Mutating a nanobody against a BlaI/MecI/CopY family regulator

The target was a BlaI/MecI/CopY family transcriptional regulator: MADHRRPRRRGQGELEVQVLSALREAEGPATAGWVQERLGGDLAYTTVITILTRLLAKGVVTRERAGRSFAWTPVSDQAGLAAHKMRRLLDGESDREAVLASFVTSLAPDDERLLRELLEQAKDEGDD

The starting binder was a nanobody: EVQLVESGGGLVQPGRSLTLSCAASGSGFRRARMGWYRQAPGKQRELVAAIVLRVTSYADSVKGRFTISRDNAKNSIYLQMNSLRPEDTALYYCARAEEGGFVWDYWGQGTQVTVSS

The predicted pose of the binder on its target:
């Protein structure tokens, strides 16, 4: 379906992105109440539930019963989550260059070769 | 904005092959983490295969039978499905992660694969 739809769709996409972003910050199962609080309470609880239910129907989140409520998790993969955690560690450091230097010098030879190959692949895919 | 359109699904007999295609629009395809998911009725959506740059990964249930690939010139990924089984019957979705993210933010509408004699 065409995504050039009128303003009505614009607000919906932003809310779904906001809810998914909140779930990413939890980095694990979170309740709708937790999501509501993380978003500053701007959205009604029932609105958060509606958005989560829509995301569930689309298959982009999963849920499990947690006592009397549900705990929600975005669909993700292990490698992506691991890479995200690595970036957060780096971003939390004041001396980013020193951390990167130490990381690079600690690599096993096979991992060093792989990293070099992947960096070249990323450059080639970003070129003309 | 990112749009994903799958094609190539259909009804096939067990043991046969299919190739699924996913055409992506929007910028940033070359570095995008892309994947194929599937969902059978009454089951959770499950990862089938993923690709970032040239690195691929697969669910255990499809290793050796399915191959994911990408063509940056066509902004497309593919899923070659060989030796199809009835349990591969599902709606197959193309997915793309937001840059730098670990969540699959963009999904296609899905293409149905039915494996039946």
């Amino acid at each position: 379906m065409a995504d050039h739809r009128r303003p009505r769709r614009r607000g919906q996409g932003e809310l779904e992105v906001q809810v998914l972003s909140a779930l990413r910050e939890a980095e694990g199962p979170a309740t709708a109440g937790w999501v509501q609080e993380r978003l500053g309470g701007d959205l009604a609880y029932t609105t958060v539930i509606t958005i989560l239910t829509r995301l569930l129907a689309k298959g982009v989140v999963t849920r499990e019963r947690a006592g009397r409520s549900f705990a929600w998790t975005p669909v993700s993969d292990q490698a992506g989550l691991a890479a995200h955690k690595m970036r957060r560690l780096l971003d939390g450091e004041s001396d980013r260059e020193a951390v990167l230097a130490s990381f690079v010098t600690s690599l096993a030879p096979d991992d060093e070769r792989l990293l070099r190959e992947l960096l070249e692949q990323a450059k080639d895919e970003g070129d003309d | 904005e990112v749009q994903l359109v799958e094609s190539g699904g259909g009804l096939v007999q067990p043991g046969r092959s299919l190739t699924l295609s996913c055409a992506a629009s929007g910028s940033g395809f070359r570095r995008a983490r892309m994947g194929w998911y599937r969902q059978a009725p009454g089951k959770q959506r499950e990862l089938v295969a993923a690709i970032v740059l040239r690195v691929t990964s697969y669910a255990d249930s499809v290793k050796g039978r399915f191959t994911i690939s990408r063509d940056n010139a066509k902004n497309s990924i593919y899923l070659q499905m060989n030796s199809l089984r009835p349990e591969d019957t599902a709606l197959y979705y193309c997915a793309r992660a937001e840059e730098g993210g670990f969540v699959w933010d963009y999904w296609g509408q899905g293409t149905q694969v039915t494996v039946s004699s």

The site spanned the target's helical residues Arg24 and Gly80 to Arg87, the loop from Val75 to Asp77, a stretch around Gly59, and the helix carrying Gln121. The nanobody met it with all three binding loops (CDRs) and part of its framework. Numbering is sequential along each chain and follows no antibody scheme.

All structures and binding effects here were computed, not measured. Each trial mutated the baseline, meaning the best design up to that point.

The first trial, A97E in CDR3, left predicted binding about the same. Neither alanine nor glutamate made steady contact with the target, so the added charge probably had little to act on. The baseline stayed as it was.

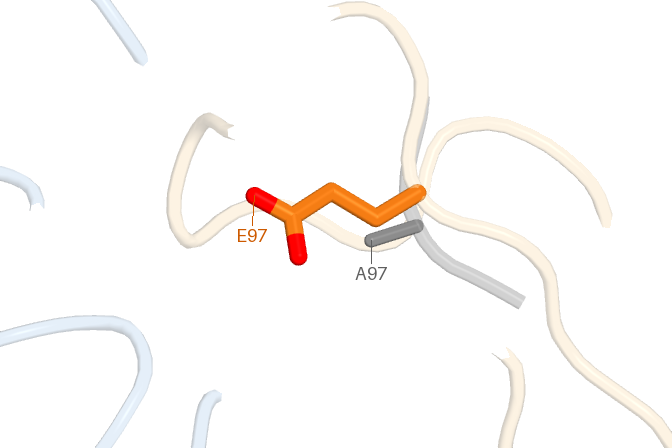
A97E is shown with the old side chain gray and the new one orange; target residues, blue in close-ups, are too distant to appear here. Only one of the repeated predictions is pictured each time, with dashes for its possible hydrogen bonds; the text goes by what most predictions agree on, which may be fewer bonds.

D105A, also in CDR3, was predicted to be tolerated, with no gain, and was not kept. The binder's Asp105 had formed a salt bridge with target Arg24, which alanine lost. A new bridge between binder Arg30 and target Asp124 may have compensated.

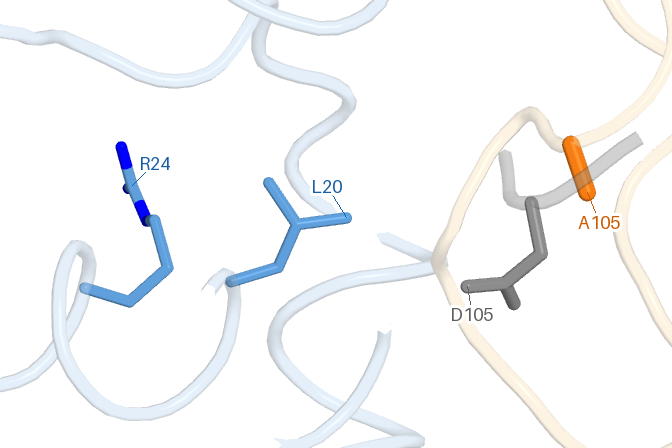
D105A is shown with target Leu20 and Arg24.

F102L in CDR3 gave a roughly equal predicted binder and was also set aside. The phenylalanine had rested against target Arg24, Ser76, Gly80, Leu81 and His84, while leucine touched Val17 and His84. Another hydrophobic side chain could apparently serve here, perhaps helped by new framework contacts.

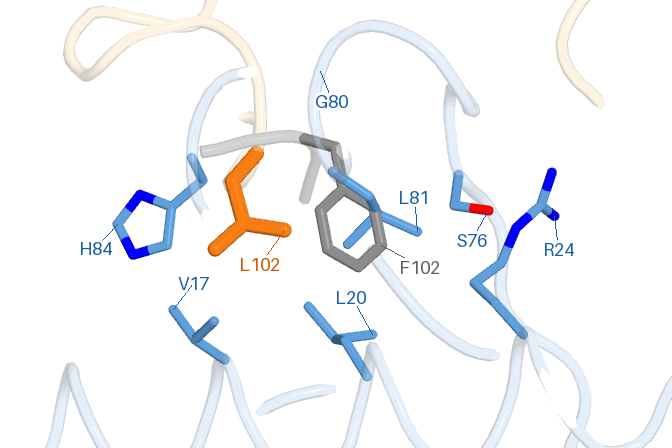
F102L is shown with target residues including Val17, Arg24, Leu81 and His84.

With R54T in CDR2 and E99L in CDR3, predicted binding was stronger, and both entered the baseline. Binder Arg54 had lain against target Gln121 and hydrogen-bonded to it through its own backbone. Threonine kept the contact and offered a side-chain hydrogen bond. Position 99 had no steady partner before or after, although binder Phe102 gained a backbone bond to target Asp77. Either mutation could have been responsible.

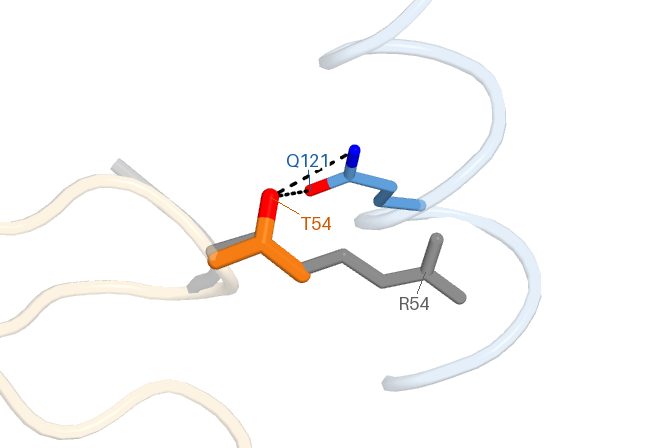
R54T is shown with target Gln121.

Pairing R31Y in CDR1 with F102T made the design far less likely to bind, by the model. Binder Arg31 had bonded to the backbone of target Ala122, and Phe102 had sat against target Gly80, Leu81 and His84. The mutant could not be placed reliably on the target, so its contacts were unknown and neither mutation could be singled out.

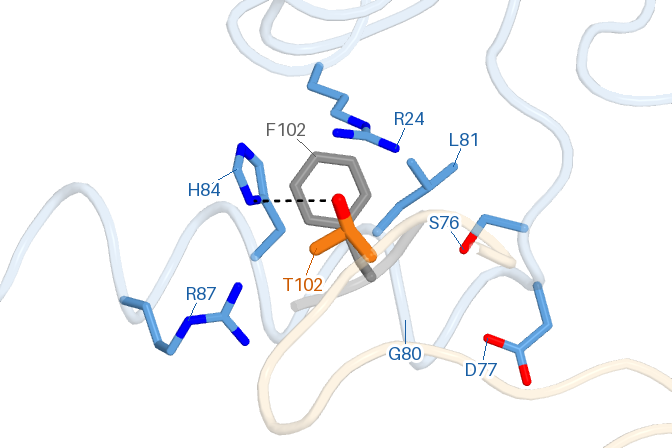
F102T is shown with target residues including Asp77, Gly80, Leu81 and His84.

F102Y was predicted to be advantageous and joined the baseline. Tyrosine kept the ring's contacts with target Gly80, Leu81 and His84, reached Arg24, Glu27 and Ser76, and hydrogen-bonded to the Arg24 backbone. Its hydroxyl probably added a polar anchor to a ring that already fitted. In the framework, binder Gln44 gained contact with target Leu56 and a bond to the Arg63 backbone.

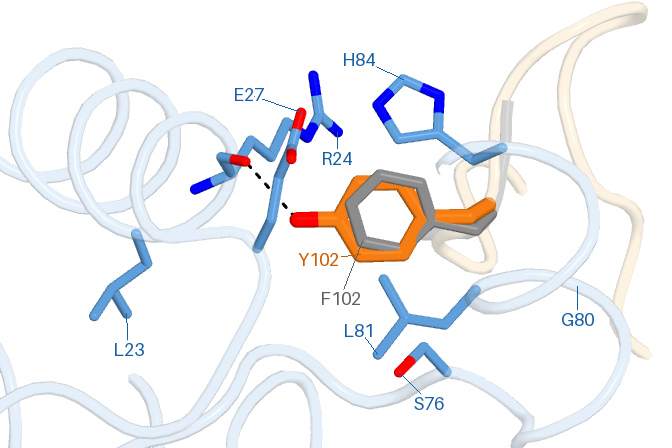
F102Y is shown with target residues including Arg24, Glu27, Leu81 and His84.

G100T with Y102F produced a poorer predicted binder. The backbone of binder Gly100 had hydrogen-bonded to target Arg87, whereas threonine only grazed His84. Phenylalanine gave up the bond to target Arg24, and the binder's Gln44 contacts disappeared. Undoing the tyrosine could have explained the decline alone, leaving threonine's share uncertain.

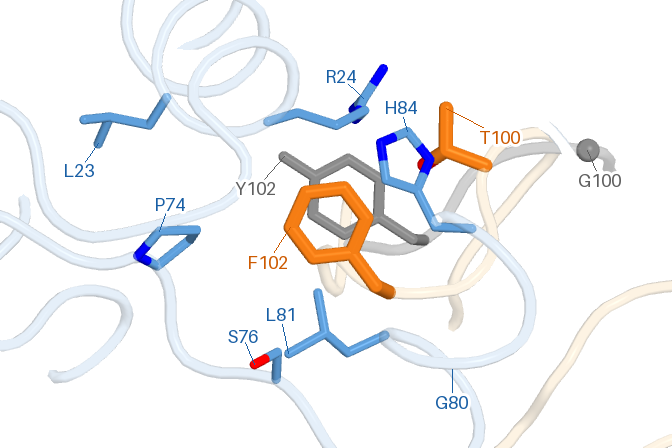
Y102F and G100T are shown with target residues including Arg24, Leu81 and His84.

Predicted binding was weaker with G101K in CDR3. The glycine had only brushed target Arg87, and lysine found no steady partner, while binder Gln44 again lost its hold. The loop may have needed glycine's flexibility, or a positive charge may have been unwelcome near the target's arginines.

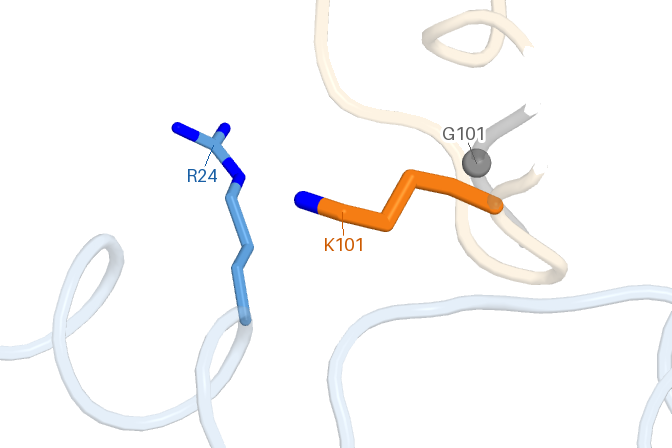
G101K is shown with target Arg24.

D105A, tried again on the current baseline, was predicted to be damaging. The salt bridge to target Arg24 gave way to a faint contact with Leu20. Binder Tyr102 also lost touch with target Glu27, and binder Gln44 with target Leu56 and Arg63. This time no replacement bridge appeared, which might explain why a previously tolerated mutation now carried a cost.

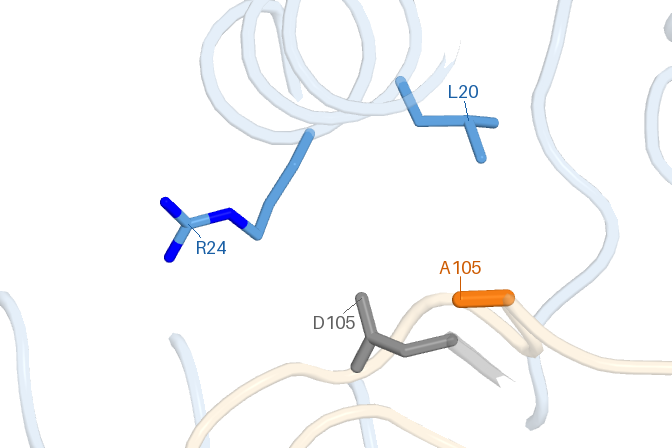
D105A is shown beside target Leu20 and Arg24.

Combining G100Y and V103H in CDR3 gave a far poorer predicted binder. Tyrosine lost the glycine's backbone bond to target Arg87. The valine had nestled against target Arg24 and Pro74, but histidine merely skimmed Val75 and Ser76, and the binder's Gln44 contacts went too. The larger side chains may have unseated the loop, though their effects could not be separated.

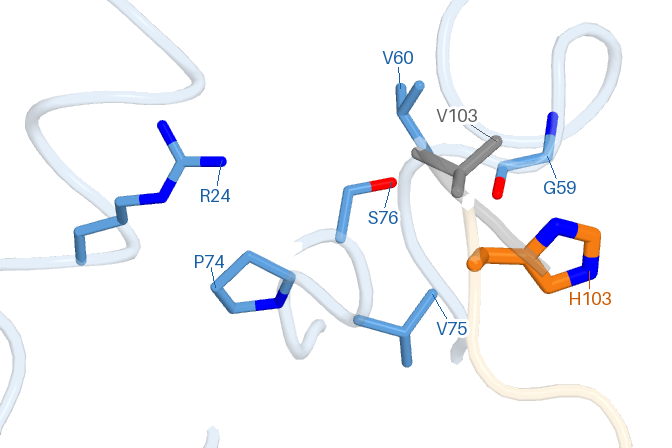
V103H is shown with target residues including Arg24, Pro74, Val75 and Ser76.

Y102D made predicted binding far weaker. Aspartate still touched target Leu81 and His84 but lost the tyrosine's other contacts, including the Arg24 hydrogen bond. Binder Gly100 also let go of target Arg87. A short, charged side chain was probably ill suited to a partly nonpolar surface that had accepted leucine and aromatic rings.

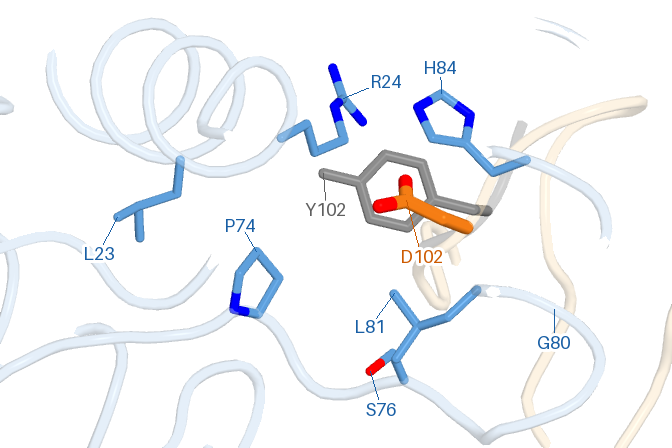
Y102D is shown with target residues including Arg24, Gly80, Leu81 and His84.

W104N in CDR3 gave a better predicted binder, which became the baseline. Tryptophan had stretched across target Val75, Ser76 and Asp77, with a backbone-to-backbone bond to Val75. Asparagine gave up that packing and bonded to the Val75 backbone through its side chain. Meanwhile, binder Arg33, Leu47 and Trp107 gained contacts with target Gly80, Asp77 and Val60, respectively. Removing the bulky ring may have let these neighbours settle closer.

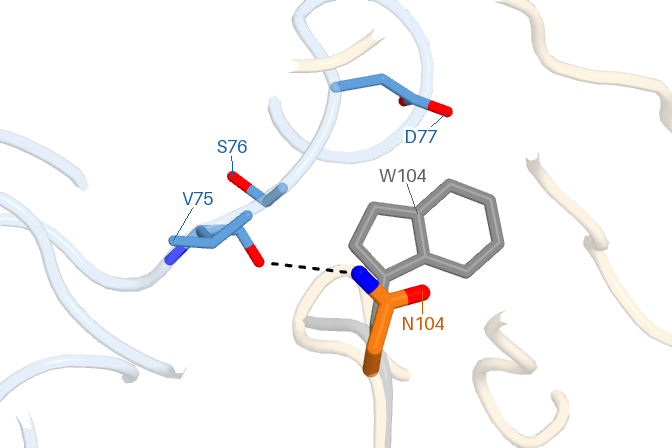
W104N is shown with target Val75, Ser76 and Asp77.

On this baseline, G101K left the design less likely to bind, by the model. Glycine had made no steady contact, while lysine brought its positive charge close to target Arg24. Repulsion was a plausible cause, in keeping with the earlier lysine trial.

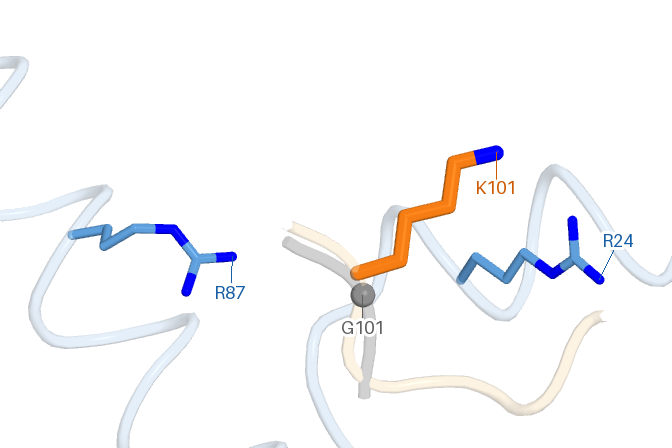
G101K is shown with target Arg24 and Arg87.

R33G in CDR1 was predicted to be severely damaging. The arginine had formed a salt bridge with target Asp77 and leaned against Gly80. Glycine, lacking a side chain, did neither, which suggested that the arginine was a major anchor.

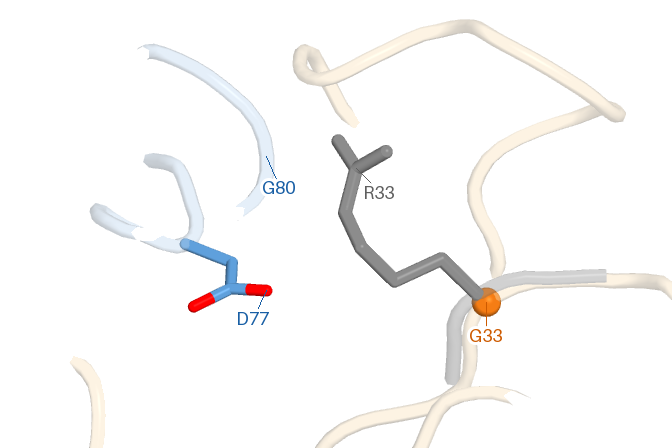
R33G is shown with target Asp77 and Gly80.

R33E weakened predicted binding. Glutamate still touched target Asp77, but the salt bridge became a meeting of negative charges. The decline was smaller than with glycine, perhaps because some packing remained and binder Arg30 gained a salt bridge with target Asp127.

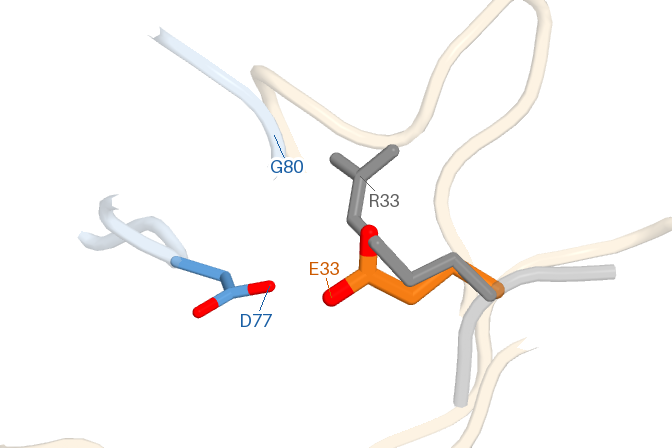
R33E is shown with target Asp77 and Gly80.

G28A in CDR1, together with N104W, yielded a poorer predicted binder. Alanine lost the glycine's glancing contact with target Asp127. Tryptophan again covered target Val75 to Asp77, while binder Arg33 lost target Gly80 and binder Leu47 lost target Asp77. This largely mirrored the W104N trial and pointed to the tryptophan, although G28A was never tested alone.

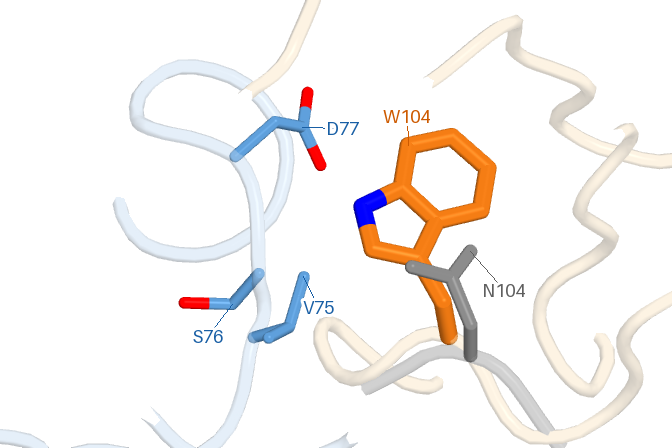
N104W is shown with target Val75, Ser76 and Asp77.

V103L was predicted to be damaging. Leucine kept the valine's contacts with target Arg24 and Pro74 and added Leu20, but binder Gly100 lost its bond to target Arg87. The longer side chain may have shifted the loop, costing more than the extra contact returned.

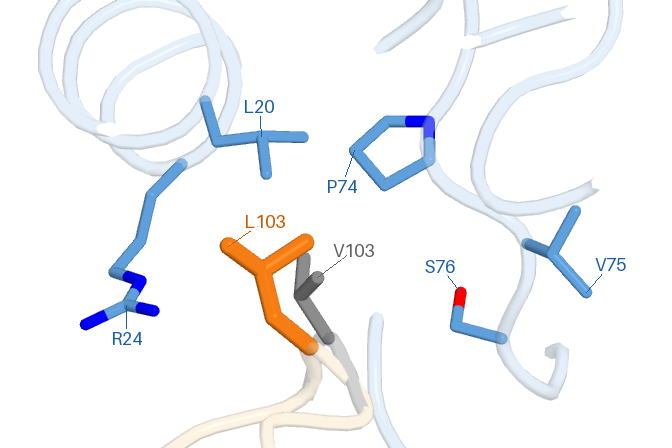
V103L is shown with target residues including Leu20, Arg24 and Pro74.

The best design overall carried R54T, E99L, F102Y and W104N. It was a far better predicted binder than the start, and its interface was modelled with moderate confidence.

Its sequence was: EVQLVESGGGLVQPGRSLTLSCAASGSGFRRARMGWYRQAPGKQRELVAAIVLTVTSYADSVKGRFTISRDNAKNSIYLQMNSLRPEDTALYYCARAELGGYVNDYWGQGTQVTVSS

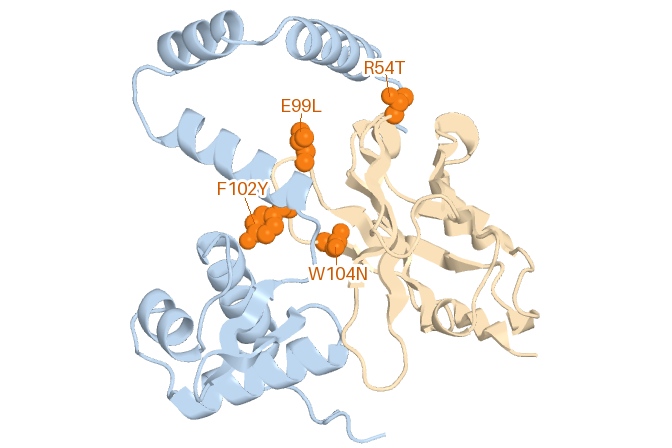
The final complex is shown with the target pale blue, the binder pale orange and the side chains that differ from the start as orange spheres.

Against this target, the predictions favored a positive arginine at binder position 33, facing target Asp77, and a tyrosine at 102, lying against target Gly80, Leu81 and His84 while bonding to the Arg24 backbone. Around that tyrosine they preferred compact residues: glycines at 100 and 101, valine at 103, a small polar asparagine at 104 and, in the improved design, an acidic aspartate at 105 to pair with target Arg24. Threonine at 54, beside target Gln121, and leucine at 99 were supported only as a pair. The binder's framework residues Tyr37, Gln44, Arg45, Leu47 and Trp107, along with Leu53 in CDR2, completed the modelled interface but were never varied.

The predictions argued against removing or reversing the charge at 33, a short acidic residue at 102, lysine at 101 near target Arg24, and extra bulk at 103, 104 and possibly 100, even where a larger side chain touched more of the target.